# Editing an antibody Fv against a YlxR family protein

The surface covered by this binder, on a YlxR family protein from Eubacteriales, consists mainly of a helix near the C-terminus, the loop leading into it and a neighboring loop and strand. All structures and outcomes here are computed, so every statement about binding is a prediction rather than a measurement.

Target: MTLRQVPQRTCVGCRGTFPQKQLLRIAAKGPGGVSLDLTQKMPGRGAYLCYSEECLEKAKKRQSLQRALRCPLPEIIWIEIDQAVKSAHKREE

Starting Fv: VH: EVQLVESGGGLVQPGGSLRLSCAASGFTLDDGFIHWVRQAPGKGLEWVASIITYRDFSYYADSVKGRFTISADTSKNTAYLQMNSLRAEDTAVYYCARRVFLGSPDGGYGLDYWGQGTLVTVSS VL: DIQMTQSPSSLSASVGDRVTITCRASQSVSNYLAWYQQKPGKAPKLLIYSASTLQSGVPSRFSGSRSGTDFTLTISSLQPEDFATYYCQQYGYIPLTFGQGTKVEIK

Folding the sequences together gives this model.
């Protein structure tokens, strides 16, 4: 077996560094706009967020996702992010 | 096989009430979105209400706020639209529809599954 | 609220024609736009989401594009089964809003 270094990314909410697999990725794909990327493999600019309501609220207040992605985030995307954060939290418990 | 089946439509007088049901099969409502969209006879589509079933979070079109309540019973895998104080302009075929779930590798964002619709007629 | 204005309201075309339907948003919706096909007596069917992404199972003669607040649905070679009414819908802002529809009739 070969041990591999797991990619690290920074949460735009708390600014902590975590393994990429532990974070929600939001991708801004080319002209197609913003999308959640649960695969971690979608092309485009990425921003990362802990599956934490506290981190989501910090990111909203500071507009961290919009700045990291360099595009606006419509209301429906915020609702989808919120659901992803809360659904993952339930599964982990 | 994903299916949505509406029921509960019918003829009702103005001021009356109806409860529509949207029974889901082939997927679970426990972390999904359900929408109600209506279509008056000979007219276009109008969004009515949505629920995020996991959080019991709902939101409504202005034309129905205070009169309609969307809910879900995840144990029965069914969403509901309680319609009170019905008016003639609420006459329509009512569809339930879902968005593609978050967590799918495809990540789609349209209303990809629709029920057959149920007719609500509000008439004196 | 964001108004979605479709044009034309209806059109007649022959099998094999290229058909173009446009939809204008009253303000930017980014790429959060879907196109639906509805045949008489049936529920709408999703054709395109994210302005230009073709839904699985939809024929490749359908395509979508965006220029600013203007969106276009194109049928490259109209087929008899494409007789229907087409709706655009923005889904980036609440309330969710539809265009008024475009009826496509086959000559």
């Amino acid at each position: 077996m070969t041990l591999r270094q797991v990619p690290q990314r920074t949460c735009v909410g708390c600014r902590g560094t975590f393994p990429q697999k532990q974070l929600l990725r939001i991708a801004a794909k080319g002209p197609g706009g913003v999308s959640l990327d649960l695969t971690q493999k979608m092309p485009g600019r990425g921003a990362y967020l802990c599956y934490s309501e506290e981190c989501l609220e910090k990111a909203k207040k500071r507009q961290s996702l919009q700045r990291a992605l360099r595009c606006p985030l419509p209301e429906i995307i915020w609702i989808e992010i919120d659901q992803a954060v809360k659904s993952a939290h339930k599964r982990e418990e | 096989e994903v299916q949505l089946v509406e029921s509960g439509g019918g003829l009702v007088q103005p001021g009356g009430s109806l409860r529509l049901s949207c029974a889901a099969s082939g997927f679970t409502l426990d972390d999904g979105f359900i929408h109600w969209v209506r279509q008056a006879p000979g007219k276009g589509l109008e969004w009515v209400a949505s629920i995020i079933t996991y959080r019991d979070f709902s939101y409504y079109a202005d034309s129905v706020k205070g009169r309609f309540t969307i809910s879900a019973d995840t144990s029965k895998n069914t969403a509901y639209l309680q319609m009170n104080s019905l008016r003639a302009e609420d006459t329509a075929v009512y569809y339930c529809a879902r968005r593609v779930f978050l967590g799918s590798p495809d990540g789609g964002y349209g209303l990809d599954y629709w029920g057959q619709g149920t007719l609500v007629t509000v008439s004196s | 609220d964001i108004q979605m204005t479709q044009s034309p309201s209806s059109l007649s075309a022959s099998v094999g024609d290229r058909v173009t339907i446009t939809c204008r948003a009253s303000q930017s919706v980014s790429n959060y736009l879907a196109w639906y096909q509805q045949k008489p007596g049936k529920a709408p069917k999703l054709l395109i989401y994210s302005a230009s992404t073709l839904q699985s199972g939809v024929p490749s003669r359908f395509s979508g594009s965006r220029s600013g607040t203007d969106f276009t649905l194109t049928i490259s070679s109209l087929q008899p089964e494409d007789f229907a009414t087409y709706y655009c819908q923005q889904y980036g802002y609440i309330p969710l809003t539809f265009g008024q529809g475009t009826k496509v009739e086959i000559k």

Binder residues carry H: or L: for the heavy or light chain, and target residues have no prefix. Numbering is sequential along each chain. Each step modifies the best design so far, initially an Fv with no reliably modeled pose.

## Step 1: H:R99N

H:R99N leaves the Fv a weaker predicted binder. Neither arginine nor asparagine at this CDR-H3 position yields a trustworthy pose, so contacts cannot explain the decline. The starting design stays.

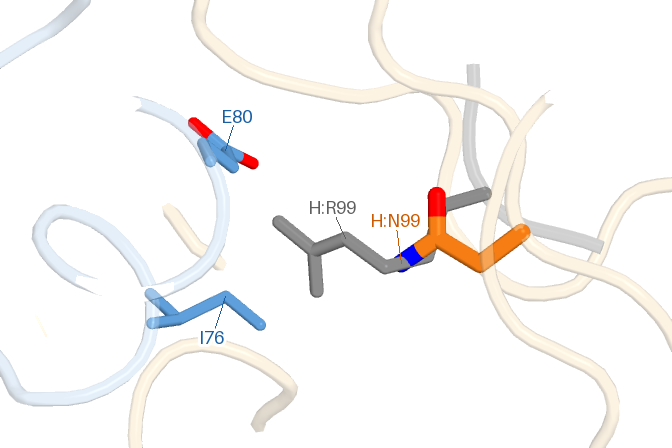
H:R99N near I76 and E80, with the old side chain gray, the new one orange and target residues blue. In every panel, a dashed line is a polar contact in that particular model; the text counts only contacts that most of the models share.

## Step 2: H:R99Y/L:G92A

Predicted binding by H:R99Y/L:G92A far surpasses that of the starting design. A defined pose emerges, with H:Y99 resting against I76 and hydrogen-bonding to E80, as suits a ring tipped with a hydroxyl. In CDR-L3, L:A92 forms backbone-to-backbone hydrogen bonds with E75 and I76. Both edits are kept, though their contributions cannot be separated.

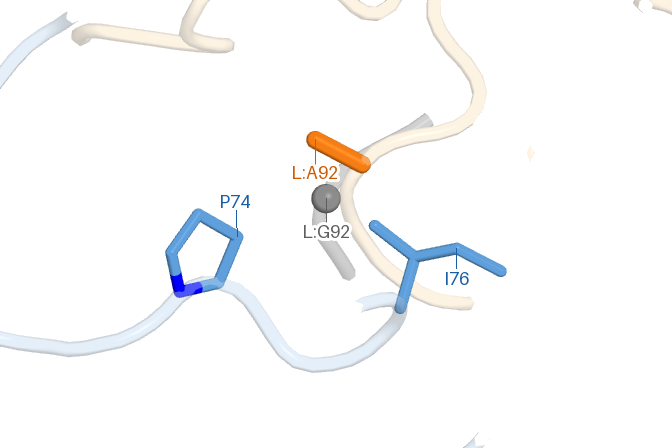
L:G92A near P74 and I76.

## Step 3: L:I94V

L:I94V appears strongly unfavorable to predicted binding. Valine retains this CDR-L3 position's backbone hydrogen bond to E75 and also leans against that residue, but the Fv adopts a different pose. The local contacts do not explain the loss, and isoleucine stays.

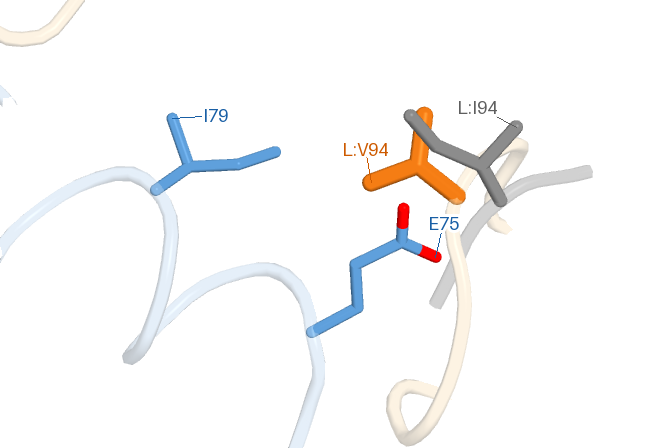
L:I94V near E75 and I79.

## Step 4: H:G108R

H:G108R makes the Fv a much weaker predicted binder and is discarded. Neither residue contacts the target steadily, yet the pose shifts: L:Y32 gains P74, while H:Y54 loses its hold on D82 and Q83. Glycine may permit a CDR-H3 shape that arginine disturbs.

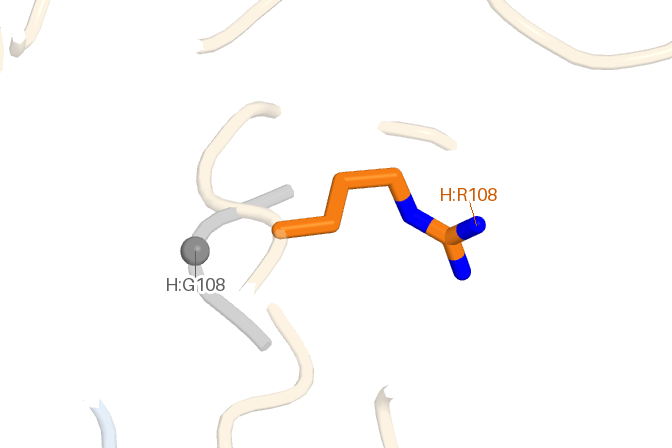
H:G108R, with the old binder laid onto the new pose and no target residue close enough to draw.

## Step 5: H:L102I/H:G108P/L:Y93P

Modeled binding by H:L102I/H:G108P/L:Y93P falls far behind that of the best design so far. Previously, the H:L102 backbone hydrogen-bonded to E80 and L:Y93 lay against P74 and E75; now no dependable pose remains. The prolines may distort CDR-H3 and CDR-L3, but no edit can be blamed individually. None is kept.

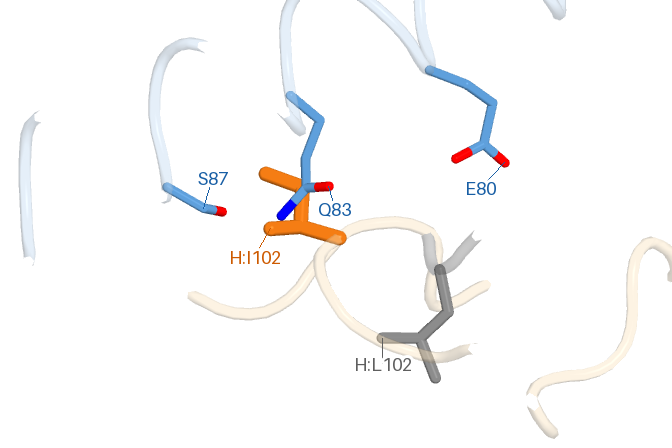
H:L102I near E80, Q83 and S87, with the variant laid onto the earlier pose.

## Step 6: H:I52Y

H:I52Y is predicted to favor binding and is carried forward. In CDR-H2, isoleucine only grazes I79, whereas tyrosine spans I79, D82 and Q83 and hydrogen-bonds to the latter two. Its reach and hydroxyl probably suit this partly polar helix face. H:Y54 gives up Q83 and its hydrogen bond to D82, but H:D30 gains backbone hydrogen bonds to Q83 and K86, and H:D31 forms a salt bridge with K86.

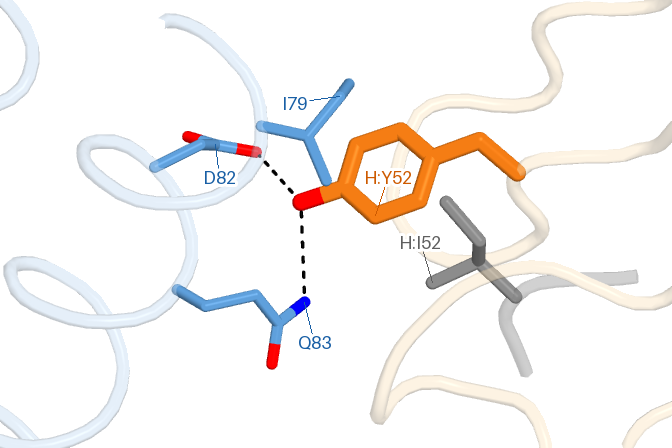
H:I52Y near I79, D82 and Q83.

## Step 7: H:F33K/H:Y52I/L:I94P

H:F33K/H:Y52I/L:I94P leaves a far weaker predicted binder, in a different pose. CDR-H1 position 33 trades contact with I79 for a salt bridge with E80, and H:I52 meets E80 without the tyrosine's hydrogen bonds. L:P94, lacking a backbone NH, loses the bond to E75 and touches I76 and I79. The new contacts apparently fail to compensate, and the set is dropped.

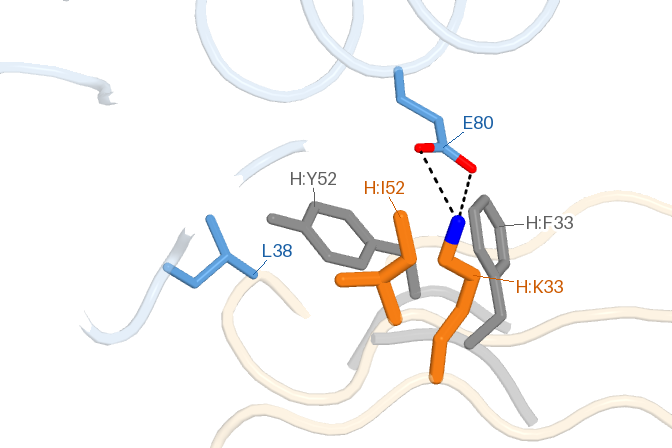
H:Y52I and H:F33K near L38 and E80, with the old binder laid onto the new pose.

## Step 8: H:Y54S

Predicted binding by H:Y54S trails that of the best design so far by a wide margin, and the pose becomes uncertain. This CDR-H2 tyrosine lies against D82 and K86, a surface that serine is probably too small to cover. Tyrosine stays.

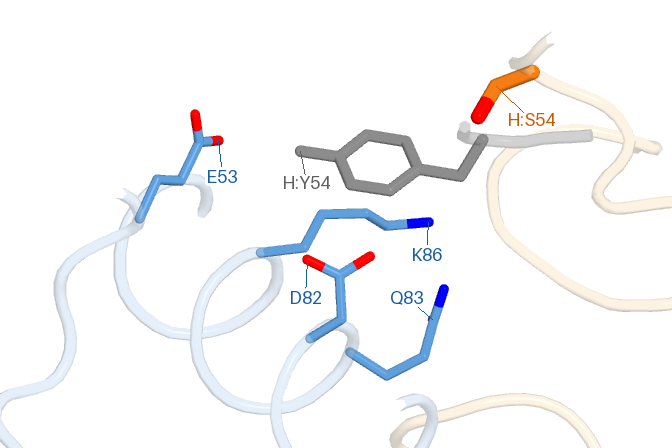
H:Y54S near E53, D82, Q83 and K86, with the variant laid onto the earlier pose.

## Step 9: L:Y93G

In the model, L:Y93G is highly unfavorable to binding and is rejected. The tyrosine covers P74 and E75, while glycine makes no lasting contact and may also loosen CDR-L3. H:F101 moves from L36 to I76 and I79, apparently without making up the loss.

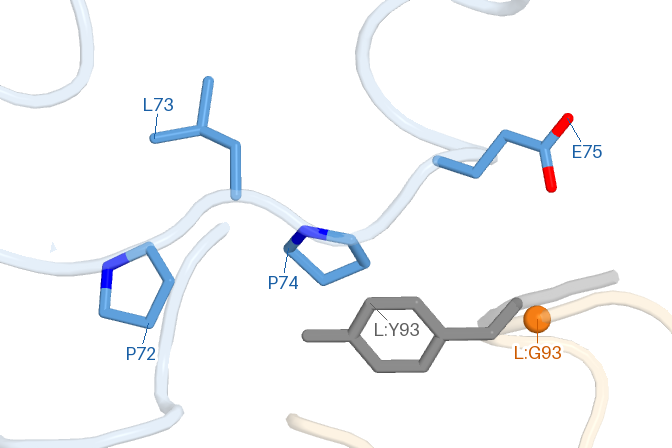
L:Y93G near P72, L73, P74 and E75.

## Step 10: H:L102P/L:S30D

H:L102P/L:S30D gives a weaker predicted binder. In CDR-L1, aspartate retains the serine's hydrogen bond to the V34 backbone, adds one to the G33 backbone and nestles against G32 and P74. However, L:Y32 loses I77. Heavy position 102 has no steady contact before or after, so any harm from proline is presumably indirect. Neither edit is retained.

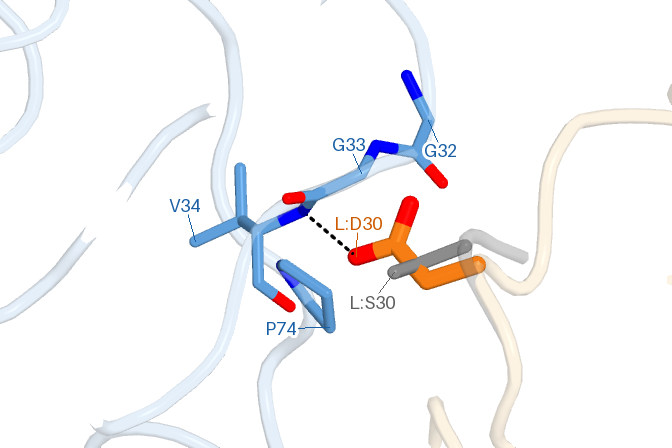
L:S30D near G32, G33, V34 and P74.

## Step 11: H:F57I/H:Y99F/L:Y32N

Computed binding by H:F57I/H:Y99F/L:Y32N trails that of the best design so far. H:F99 lacks the hydroxyl that bonded to E80 and only brushes I76. L:N32 loses the tyrosine's contacts with P74, I76, I77 and E80, while heavy position 57 has no steady contact either way. H:Y109 gains a hydrogen bond to E80, seemingly too little in return, and the set is dropped.

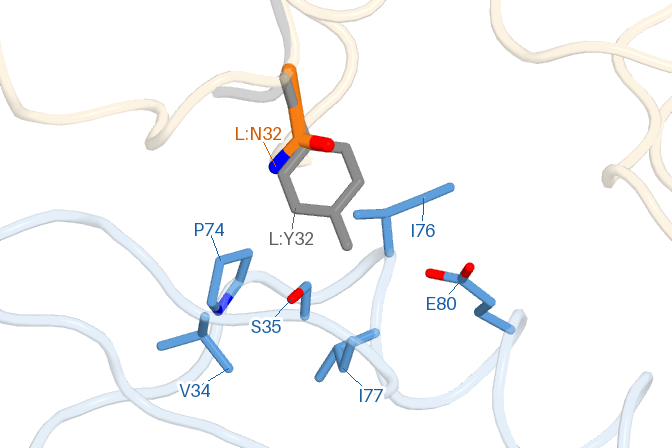
L:Y32N near V34, S35, P74, I76, I77 and E80.

## Step 12: L:S30D/L:I94F/L:L96M

L:S30D/L:I94F/L:L96M is predicted to help binding, and all three edits are kept. L:D30 repeats its contacts from step 10, its carboxylate well suited to backbone NH groups. L:F94 preserves the backbone bond to E75 and adds packing there, while L:M96 skims I76, which leucine did not steadily reach. Since L:S30D accompanies both a loss and a gain, its own effect remains unresolved.

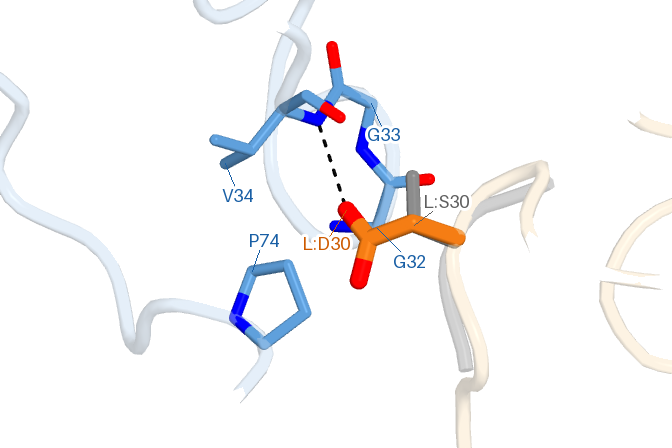
L:S30D near G32, G33, V34 and P74.

## Step 13: L:Y32N

L:Y32N alone leaves the Fv a much weaker predicted binder. Tyrosine covers P74, I76 and E80 and hydrogen-bonds to E80, whereas asparagine scarcely reaches I76. Being polar is evidently not enough here without the ring's size. Despite a new salt bridge between H:D31 and K90, the edit is rejected.

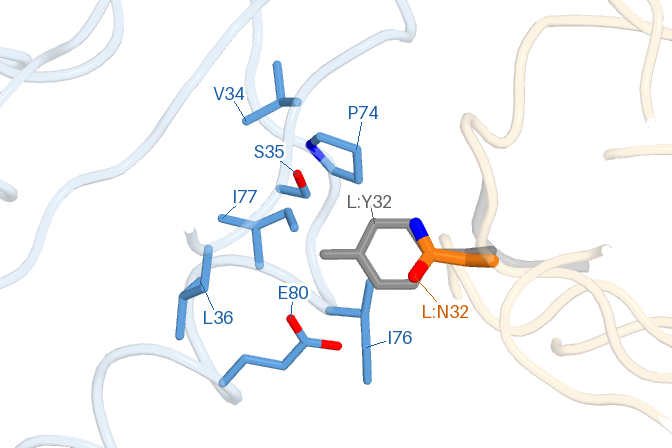
L:Y32N near V34, S35, L36, P74, I76, I77 and E80.

## Step 14: H:Y52K/H:Y99F

Predicted binding by H:Y52K/H:Y99F falls short of the best design so far. Lysine keeps I79 and the hydrogen bond to Q83 but loses D82, despite their opposite charges. H:F99 meets I76 as tyrosine did. H:D30 and H:D31 gain salt bridges with K90, while H:F33 loses I76 and L:Y32 no longer lies against E80. Both tyrosines stay.

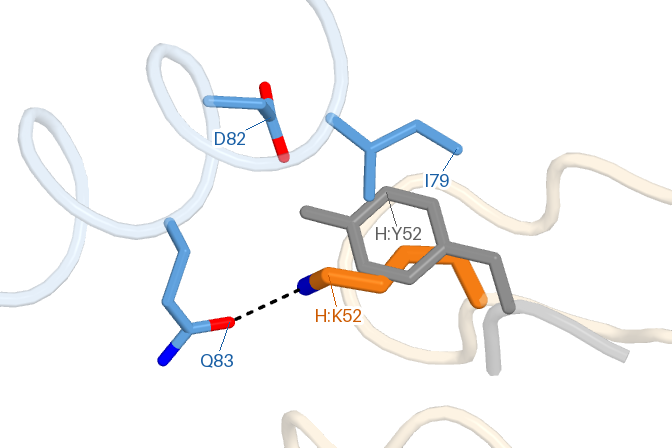
H:Y52K near I79, D82 and Q83.

## Step 15: H:F33W/L:Y91R

H:F33W/L:Y91R appears very unfavorable to modeled binding and is discarded. Tryptophan keeps I79 but loses I76, and L:R91, like the CDR-L3 tyrosine it replaces, only grazes I76. H:Y99 also loses I76, and H:D30 and H:Y52 lose hydrogen bonds to Q83. The larger ring, or a charge beside hydrophobic I76, may unsettle the interface.

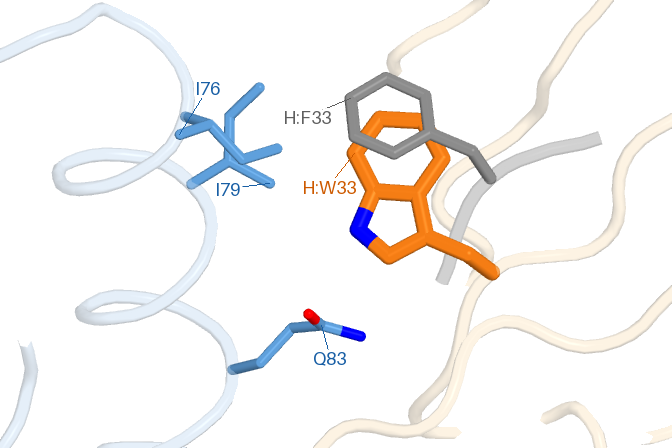
H:F33W near I76, I79 and Q83.

## Step 16: H:S58T/H:Y109R/L:Y32N

H:S58T/H:Y109R/L:Y32N yields a weaker predicted binder, so none is kept. In CDR-H3, H:R109 forms a salt bridge with E80 where tyrosine had no steady contact. L:N32 loses E80 and only brushes P74 and I76, and heavy position 58 remains uninvolved. The decline is smaller than with L:Y32N alone, suggesting partial compensation, perhaps by the arginine.

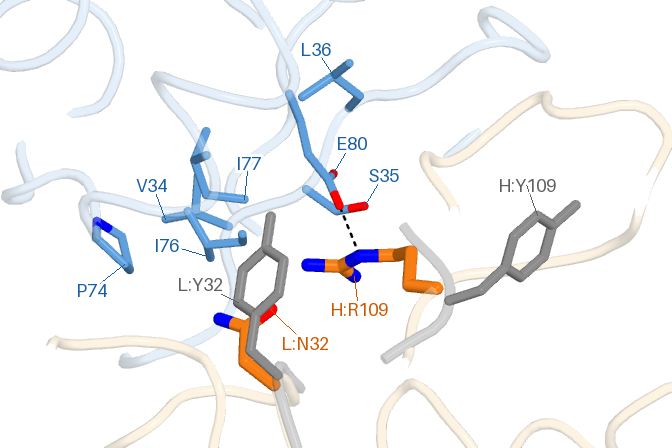
L:Y32N and H:Y109R near V34, S35, L36, P74, I76, I77 and E80.

## Step 17: H:F101L/H:S104F

Predicted binding by H:F101L/H:S104F resembles that of the best design so far. In CDR-H3, leucine covers I79, E80 and Q83 as phenylalanine did. H:F104 reaches L38 and T39, which serine did not, and H:Y59 gains I79. The added contacts bring no clear net benefit, and the edits are not adopted.

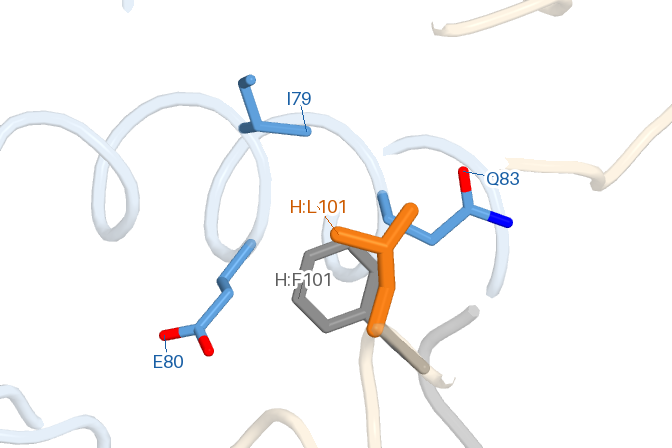
H:F101L near I79, E80 and Q83.

## The resulting design

The best design overall comes from step 12 and carries H:I52Y/H:R99Y/L:S30D/L:G92A/L:I94F/L:L96M. It is predicted to bind far better than the starting Fv, through a confidently modeled interface.

Final Fv: VH: EVQLVESGGGLVQPGGSLRLSCAASGFTLDDGFIHWVRQAPGKGLEWVASIYTYRDFSYYADSVKGRFTISADTSKNTAYLQMNSLRAEDTAVYYCARYVFLGSPDGGYGLDYWGQGTLVTVSS VL: DIQMTQSPSSLSASVGDRVTITCRASQSVDNYLAWYQQKPGKAPKLLIYSASTLQSGVPSRFSGSRSGTDFTLTISSLQPEDFATYYCQQYAYFPMTFGQGTKVEIK

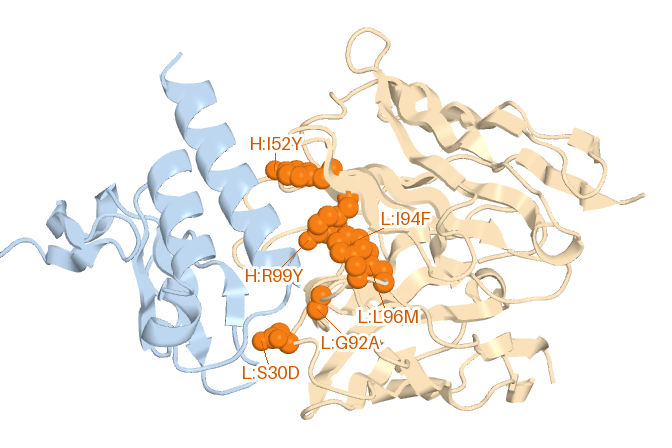
The final complex, with the target pale blue, the binder pale orange and side chains that differ from the start as orange spheres.

## What this target wants from a binder

The predictions favor aromatic side chains along the surface from P74 to K86. Single edits give the firmest support to tyrosines: L:Y93 over P74 and E75, L:Y32 across P74, I76 and E80, H:Y52 across I79, D82 and Q83, and H:Y54 against D82 and K86. H:F33, H:F57, H:Y99 and H:F101 cover the hydrophobic pair I76 and I79, and leucine appears tolerable at heavy position 101.

Polar contacts frame this core, though their individual value is untested. The L:A92 and L:F94 backbones engage the start of the helix, L:D30 and framework L:R66 bond to the backbone between G32 and V34, H:D31 pairs with K86, and H:R55 with E53 and D82.

The predictions disfavor shrinking those four tyrosines, valine at light position 94 and arginine in place of H:G108. Every combination that introduces a loop proline also fares worse, and no new salt bridge fully offsets the loss of a well-placed ring.